# Side-chain swaps in an antibody Fv against a bacterial thiamine-binding domain protein

The target is a bacterial protein containing a thiamine-binding protein domain, and the sequence used may cover only one domain. The site is largely helical and rich in polar and acidic side chains.

Target sequence: MLVLFSTFPVDKGESLSSEVARVIQLIDDSGLNYQTTAMGTLIEGEWDQVMALVKQCHMALRQSSRRVYTRLTIDDREGAKDQLTGKVASIETRLGKGIRK

Starting Fv: VH: EVQLQESGPSLVKPSQTLSLTCSVTGDSITRSLWSWIRKFPGNKLEYMGYIFFDGDAVYHPSLKSRISITRDTSKNQYYLQLNSVTTEDTATYYCARRRNGYWGQGTSVTVSS VL: DIVLTQSPATLSVTPGDSVSLSCRASQSISTFLHWYQQKSHESPRLLIKYASELLSGIPSRFSGSGSGTDFTLSINSVETEDFGMYFCQQALVTLRTFGGGTKLEIK

Here is the predicted structure of the unmutated complex.
Amino acid sequence: MLVLFSTFPVDKGESLSSEVARVIQLIDDSGLNYQTTAMGTLIEGEWDQVMALVKQCHMALRQSSRRVYTRLTIDDREGAKDQLTGKVASIETRLGKGIRK
Amino acid sequence: EVQLQESGPSLVKPSQTLSLTCSVTGDSITRSLWSWIRKFPGNKLEYMGYIFFDGDAVYHPSLKSRISITRDTSKNQYYLQLNSVTTEDTATYYCARRRNGYWGQGTSVTVSS
Amino acid sequence: DIVLTQSPATLSVTPGDSVSLSCRASQSISTFLHWYQQKSHESPRLLIKYASELLSGIPSRFSGSGSGTDFTLSINSVETEDFGMYFCQQALVTLRTFGGGTKLEIK
Repeated sequence: MLVLFSTFPVDKGESLSSEVARVIQLIDDSGLNYQTTAMGTLIEGEWDQVMALVKQCHMALRQSSRRVYTRLTIDDREGAKDQLTGKVASIETRLGKGIRK
Repeated sequence: EVQLQESGPSLVKPSQTLSLTCSVTGDSITRSLWSWIRKFPGNKLEYMGYIFFDGDAVYHPSLKSRISITRDTSKNQYYLQLNSVTTEDTATYYCARRRNGYWGQGTSVTVSS
Repeated sequence: DIVLTQSPATLSVTPGDSVSLSCRASQSISTFLHWYQQKSHESPRLLIKYASELLSGIPSRFSGSGSGTDFTLSINSVETEDFGMYFCQQALVTLRTFGGGTKLEIK
């Protein structure tokens, strides 16, 4: 399962770098495959693994903020694995060359 | 070869504050989550809490009123402070890196008169 | 609270035997279970993360299985260096909990 995940406090103004960095520390600590992007963090794992991590991240922000927004986009396809690198590799195979990541 | 070493007193009197230091080499304490764990007589383990890179910490609810976990990034050290100790706080105290489970050697602390 | 129950409390074996250590969770923890080894006078060492993922440098005679509530650590052909305490740890909740341990000892 591949998830695009973003979570942030909405009562802290524009200086959110510490809160976002703590969320990244939790994602890294989980041992799940992830990739941070400009639009959020891509996380790959089983349903229960990813949802437990999402809850951990959201609740960590809620400890210091009275309001937290969390967004999830879920791509859950039967039998799919290694999706963080697999989509790029499939395109490279069809084009017969590497692409910029 | 991350290495963690606990240091502090081996004997503390009841009602005093227990203060321990974890010295870390081979990794930066800003790159992972760092925890304190204790092992009671009889081999029972308790996860006391952990600290983020920026000093924010999460504590076991039963300890929340008397525990503090802090750090000094310039010394690459983090600390445990446990206030108002009783004989029930007698344990071996470990510091640990959460990712991949690296623990220190542990330090034995006895709380007695 | 997630309670982990390890059994047996003590397991006496001869080197060369194959053994299984049990950890049971009070509620489903999916695959969020880690296994630690602690030998006498040593710090705990992580053997297996997420029920079945063997850490680098851990001998292949160690393996883990299970999901949900029932988990097993297996040692195929126990060596003298394997004697000690074994703990399971749940990692579903960020404030983790440990099982009571299994002592693996020489018969």

All structures and outcomes here are computed, so the rankings reflect predictions rather than measured affinities. Numbering is sequential along each chain, and binder residues always carry VH or VL.

Initially, CDR-H1 and CDR-H2 cover target A21, R22, Q25 and L26. VH R98 and VL R96 form salt bridges with target D29, while VH R99 pairs with target D28. CDR-L1 lies against target D48, Q49 and A52, and CDR-L3 meets target Q56. Each mutant is compared with the parent sequence, the best design up to that point.

## 1. VH Y50R

VH Y50R, in CDR-H2, ranks far worse than the starting Fv. The tyrosine only grazes target L26, yet with arginine the complex cannot be placed reliably. So light a contact does not explain the loss; the aromatic ring may instead support the neighbouring binding loops.

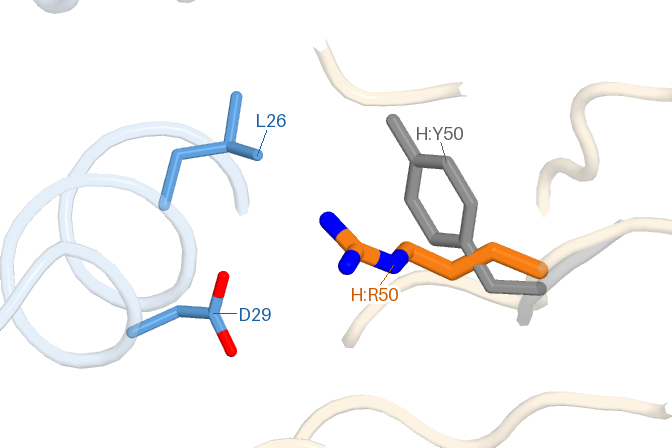
VH Y50R laid onto the earlier pose, with the old side chain gray, the new one orange, and target L26 and D29 blue. The close-ups each come from a single predicted structure, whose polar contacts are dashed; the description keeps to bonds found in a majority of the models.

## 2. VL F32N

With VL F32N in CDR-L1, predicted binding is stronger. Phenylalanine rests against target D48, Q49 and A52, whereas the smaller asparagine only brushes them. Meanwhile, VL Y50 gains packing against target L32 and Q49, and VH R99 against target D28. Removing a bulky ring from this mostly polar patch may let nearby loops settle closer. This mutant becomes the parent sequence.

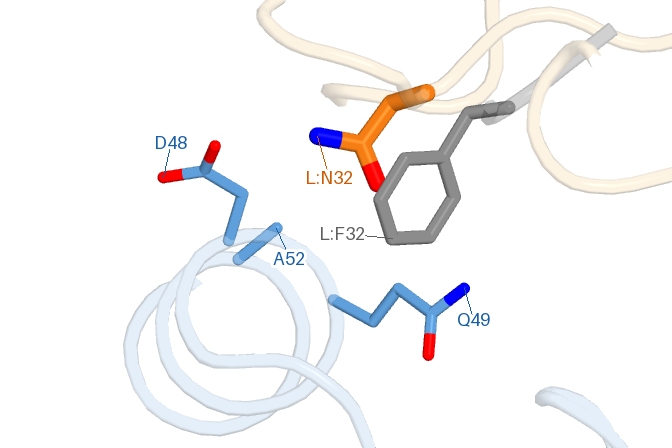
VL F32N beside target D48, Q49 and A52.

## 3. VH L33F + VH Y50G + VL S30T

VH L33F + VH Y50G + VL S30T is much less likely to bind, by the model. In the parent sequence, VH L33 sits against target Q25, L26 and D29, VH Y50 skims target L26, and VL S30 meets target D48. The mutant has no dependable pose. Crowding by phenylalanine or a cavity left by glycine could be responsible, but the swaps cannot be separated.

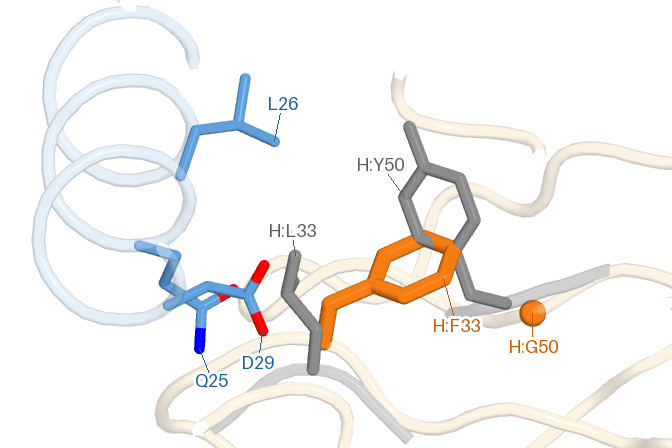
VH L33F + VH Y50G laid onto the earlier pose, near target Q25, L26 and D29.

## 4. VH R31K + VH S32N + VH Y50A

The predicted effect of VH R31K + VH S32N + VH Y50A is strongly negative. Beforehand, VH R31 in CDR-H1 lightly contacts target Q25 and D28, and VH S32 makes a backbone hydrogen bond to target Q25. Afterwards, the binding geometry is uncertain. Loss of the VH Y50 ring is again a suspect, although the other swaps may contribute.

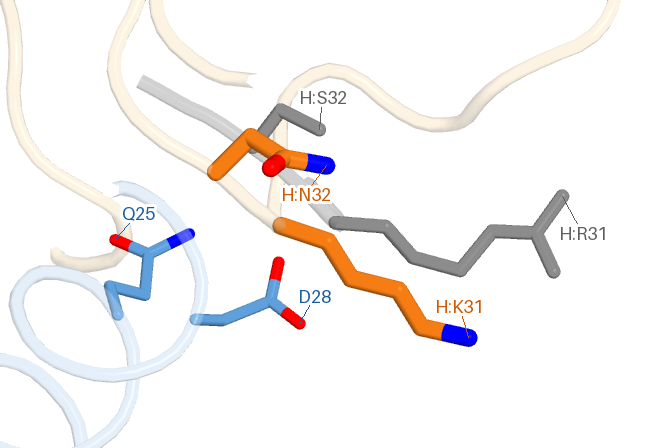
VH R31K + VH S32N superimposed on the earlier pose, with target Q25 and D28.

## 5. VL S30A

VL S30A ranks about level with the parent sequence. Alanine at this CDR-L1 position lies against target D48 just as serine does, suggesting that the hydroxyl adds little. The swap is not adopted here.

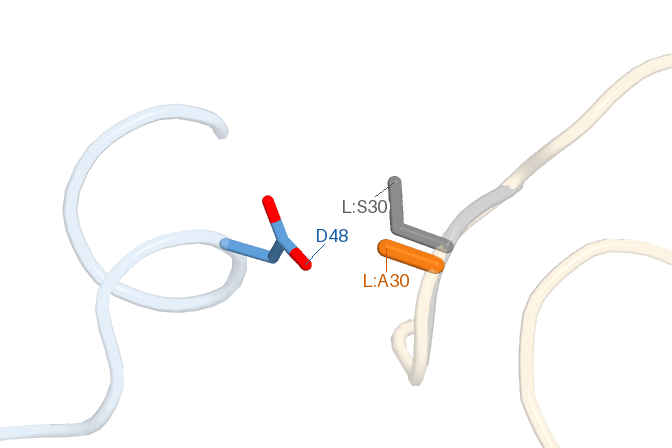
VL S30A next to target D48.

## 6. VH R31L + VH R99N + VL S30D

The mutant VH R31L + VH R99N + VL S30D is expected to be a much weaker binder. VH R99, in CDR-H3, supplies a salt bridge to target D28 and a backbone hydrogen bond to target D29, and neutral asparagine cannot keep the charge pair. The other swaps remove a positive charge near target D28 and add a negative one beside target D48. No reliable pose emerges, so a charge mismatch with this acidic surface remains an inference about the combination.

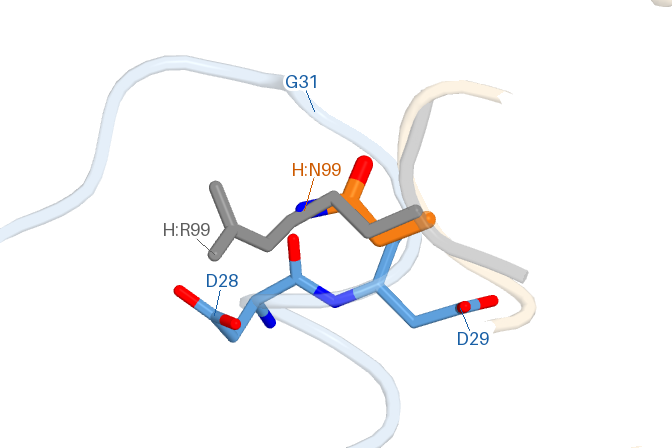
VH R99N laid onto the earlier pose, with target D28, D29 and G31.

## 7. VH R98V + VL T31R + VL L92E

Predicted binding is far weaker for VH R98V + VL T31R + VL L92E. Valine in CDR-H3 loses the salt bridge to target D29 and scarcely reaches that residue. VL R31 grazes target E46 and Q49, where threonine grazes target D48 and Q49, and VL E92 retains the backbone hydrogen bond to target Q56.

Elsewhere, VL R96 loses its own bridge to target D29, VH T30 its backbone bond to target Q25, and VH R99 its packing against target D28, although VH D54 gains packing against target R22. Leaving target D29 without its charged partners is a plausible cause, but no swap is isolated.

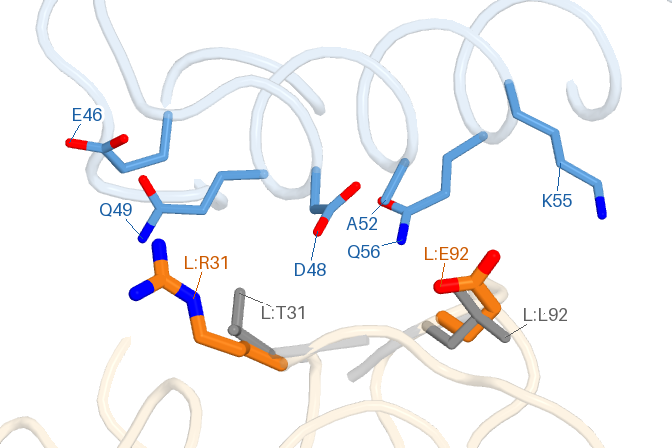
VL L92E + VL T31R with target E46, D48, Q49, A52, K55 and Q56.

## 8. VH S32A + VH D56I + VL S30A

VH S32A + VH D56I + VL S30A ranks better than the parent sequence. VH A32 keeps the backbone hydrogen bond to target Q25, and VL A30 stays against target D48. In CDR-H2, VH D56 contacts target R22 without a salt bridge; isoleucine keeps that contact and may better suit the arginine's aliphatic stem. VH D54 also gains packing against target R22.

VL S30A alone is neutral, which points toward the VH swaps without singling out either. All three swaps join VL F32N in the new parent sequence.

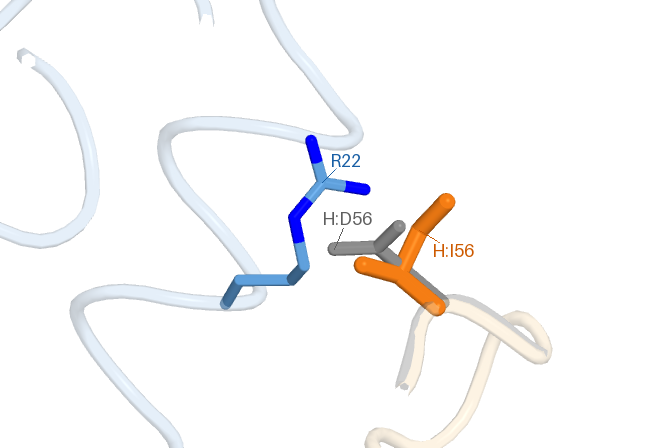
VH D56I beside target R22.

## 9. VL V93E

VL V93E, in CDR-L3, leaves predicted binding essentially unchanged. Valine and glutamate both make only glancing contact with target Q56, so the added charge probably sits at the rim of the interface. The parent sequence stays.

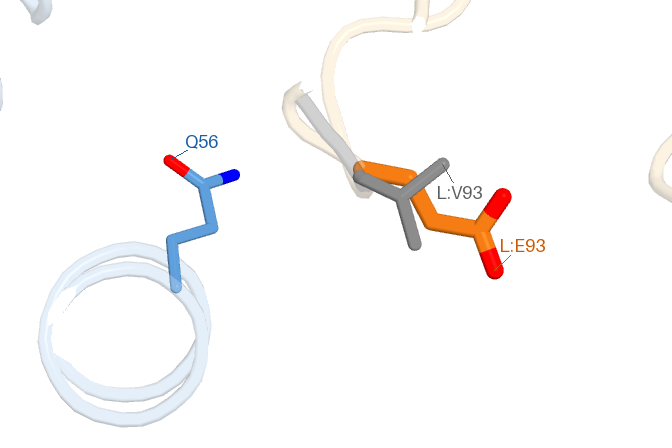
VL V93E near target Q56.

## 10. VH R31S

The predicted effect of VH R31S is neutral. Serine, like arginine, only skims target Q25 and D28. This arginine forms no salt bridge with the target, which may be why its charge is dispensable. The swap is not kept.

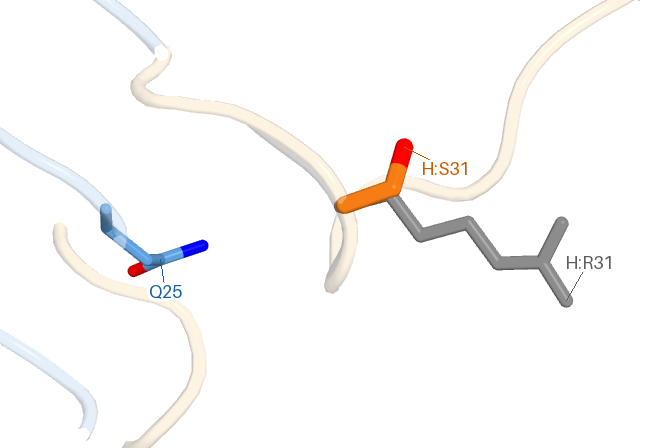
VH R31S near target Q25.

## 11. VH Y50K + VH D54E + VH R99H

VH Y50K + VH D54E + VH R99H ranks far worse. The swaps replace the ring near target L26, lengthen the acid that pairs with target R22, and put a mostly uncharged histidine in place of the arginine that pairs with target D28. The resulting complex cannot be modelled with confidence. Any of the three could matter, though earlier mutants lacking VH Y50 or VH R99 fare similarly.

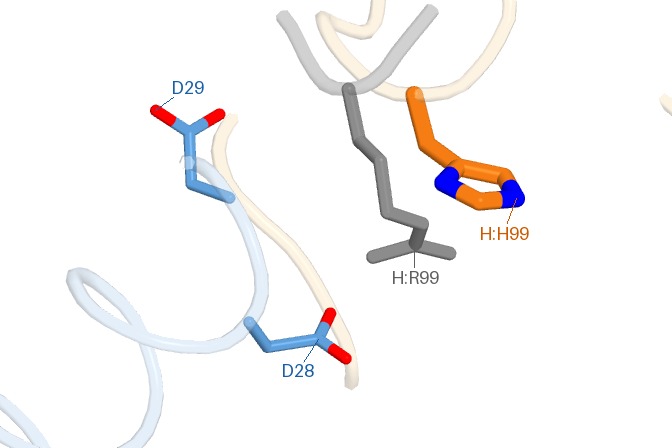
VH R99H superimposed on the earlier pose, with target D28 and D29.

## 12. VL A91V

With VL A91V, the Fv is about as likely to bind as before, by the model. Either residue at this CDR-L3 position makes a backbone hydrogen bond to target Q56, an interaction that apparently tolerates the larger side chain. The parent sequence keeps alanine.

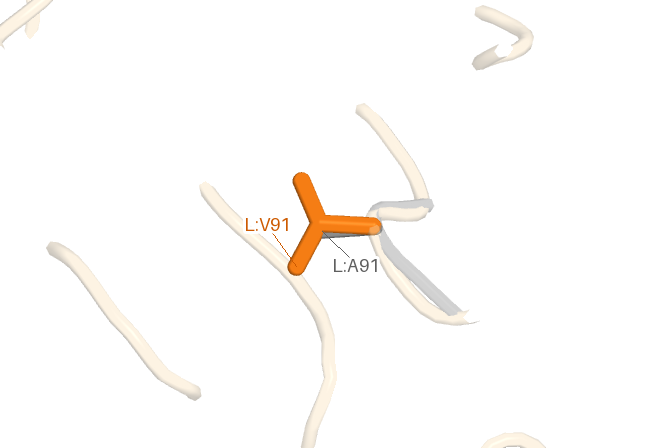
VL A91V, with no target residue close enough to be drawn.

## 13. VL L55M

VL L55M makes no appreciable difference to the ranking. Neither leucine nor methionine at this CDR-L2 position contacts the target consistently, and the two are similar in size and hydrophobicity. The swap is dropped.

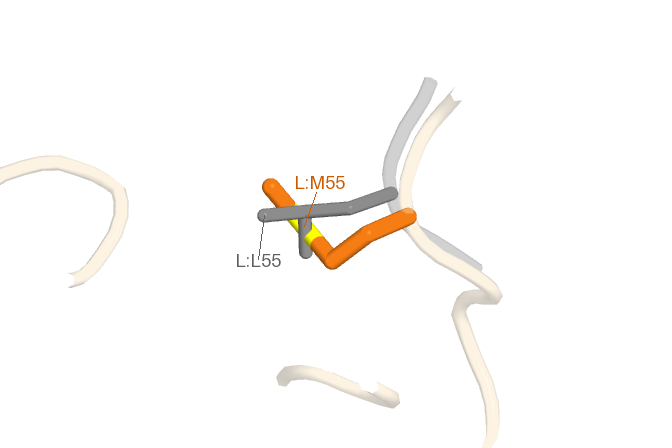
VL L55M, with no target residue near enough to appear.

## 14. VH R31S + VL A91V + VL V93E

Combining VH R31S + VL A91V + VL V93E leaves predicted binding about the same, as each swap does alone. The faint contacts with target Q25, D28 and Q56 persist, as does the backbone bond to target Q56. No combined benefit appears, and the parent sequence stands.

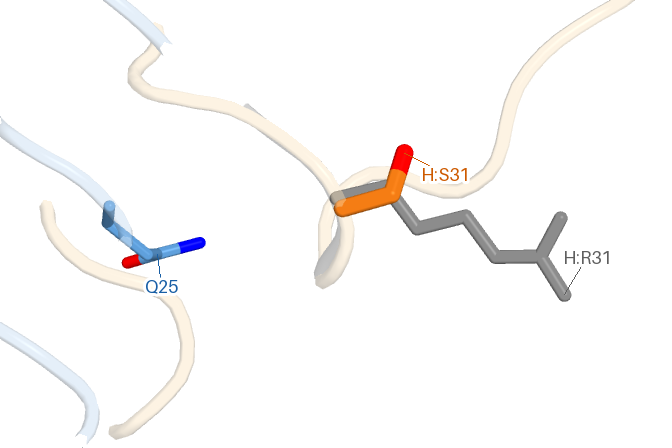
VH R31S in the combined mutant, near target Q25.

## 15. VH I56V

VH I56V ranks on a par with the parent sequence. Valine still rests against target R22, suggesting that a shorter branched hydrophobic side chain is enough. Isoleucine is retained.

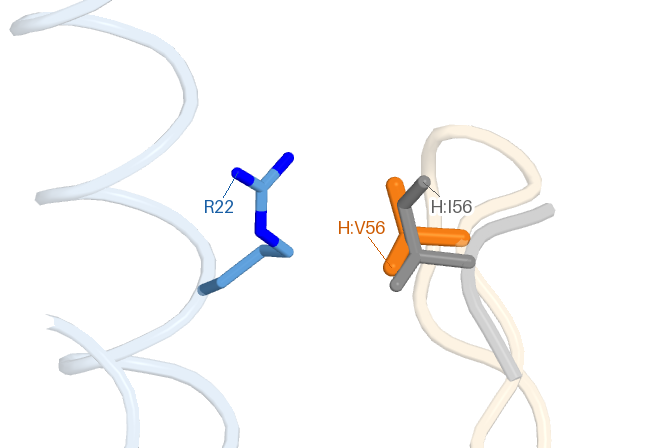
VH I56V beside target R22.

## The final design

The best design is mutant 8, which carries VH S32A + VH D56I + VL S30A + VL F32N. It ranks far better than the starting Fv, and its interface is predicted with confidence.

Final Fv: VH: EVQLQESGPSLVKPSQTLSLTCSVTGDSITRALWSWIRKFPGNKLEYMGYIFFDGIAVYHPSLKSRISITRDTSKNQYYLQLNSVTTEDTATYYCARRRNGYWGQGTSVTVSS VL: DIVLTQSPATLSVTPGDSVSLSCRASQSIATNLHWYQQKSHESPRLLIKYASELLSGIPSRFSGSGSGTDFTLSINSVETEDFGMYFCQQALVTLRTFGGGTKLEIK

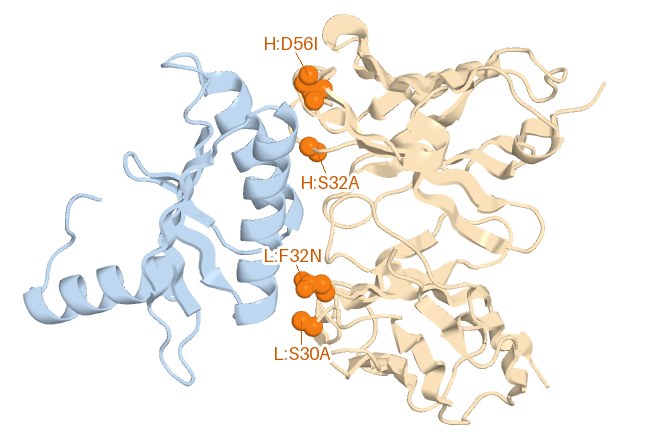
The whole final complex, with the target pale blue, the binder pale orange, and side chains that differ from the start as orange spheres.

## What the target wants from a binder

The predictions favor arginines facing the target's acidic pair: VH R98 and VL R96 at target D29, and VH R99 at target D28. At target R22, they favor the VH D54 salt bridge with a branched hydrophobic neighbour, VH I56 or VH V56. The aromatic VH F52 and VH F53 cover the adjoining helix surface, and VL Y50 hydrogen-bonds to the backbone of target S30, although no swap tests these three.

Target Q25 and Q56 are held largely through backbone hydrogen bonds, which tolerate alanine at VH 32 and valine at VL 91. Near target D48 and Q49, the predictions prefer asparagine to phenylalanine at VL 32 and accept serine or alanine at VL 30. The peripheral VH 31, VL 55 and VL 93 tolerate the single swaps tried, without gain.

The predictions disfavor combinations that remove the salt-bridging CDR-H3 arginines. They also argue for keeping VH Y50: despite its slight contact with the target, every mutant that replaces it ranks far worse.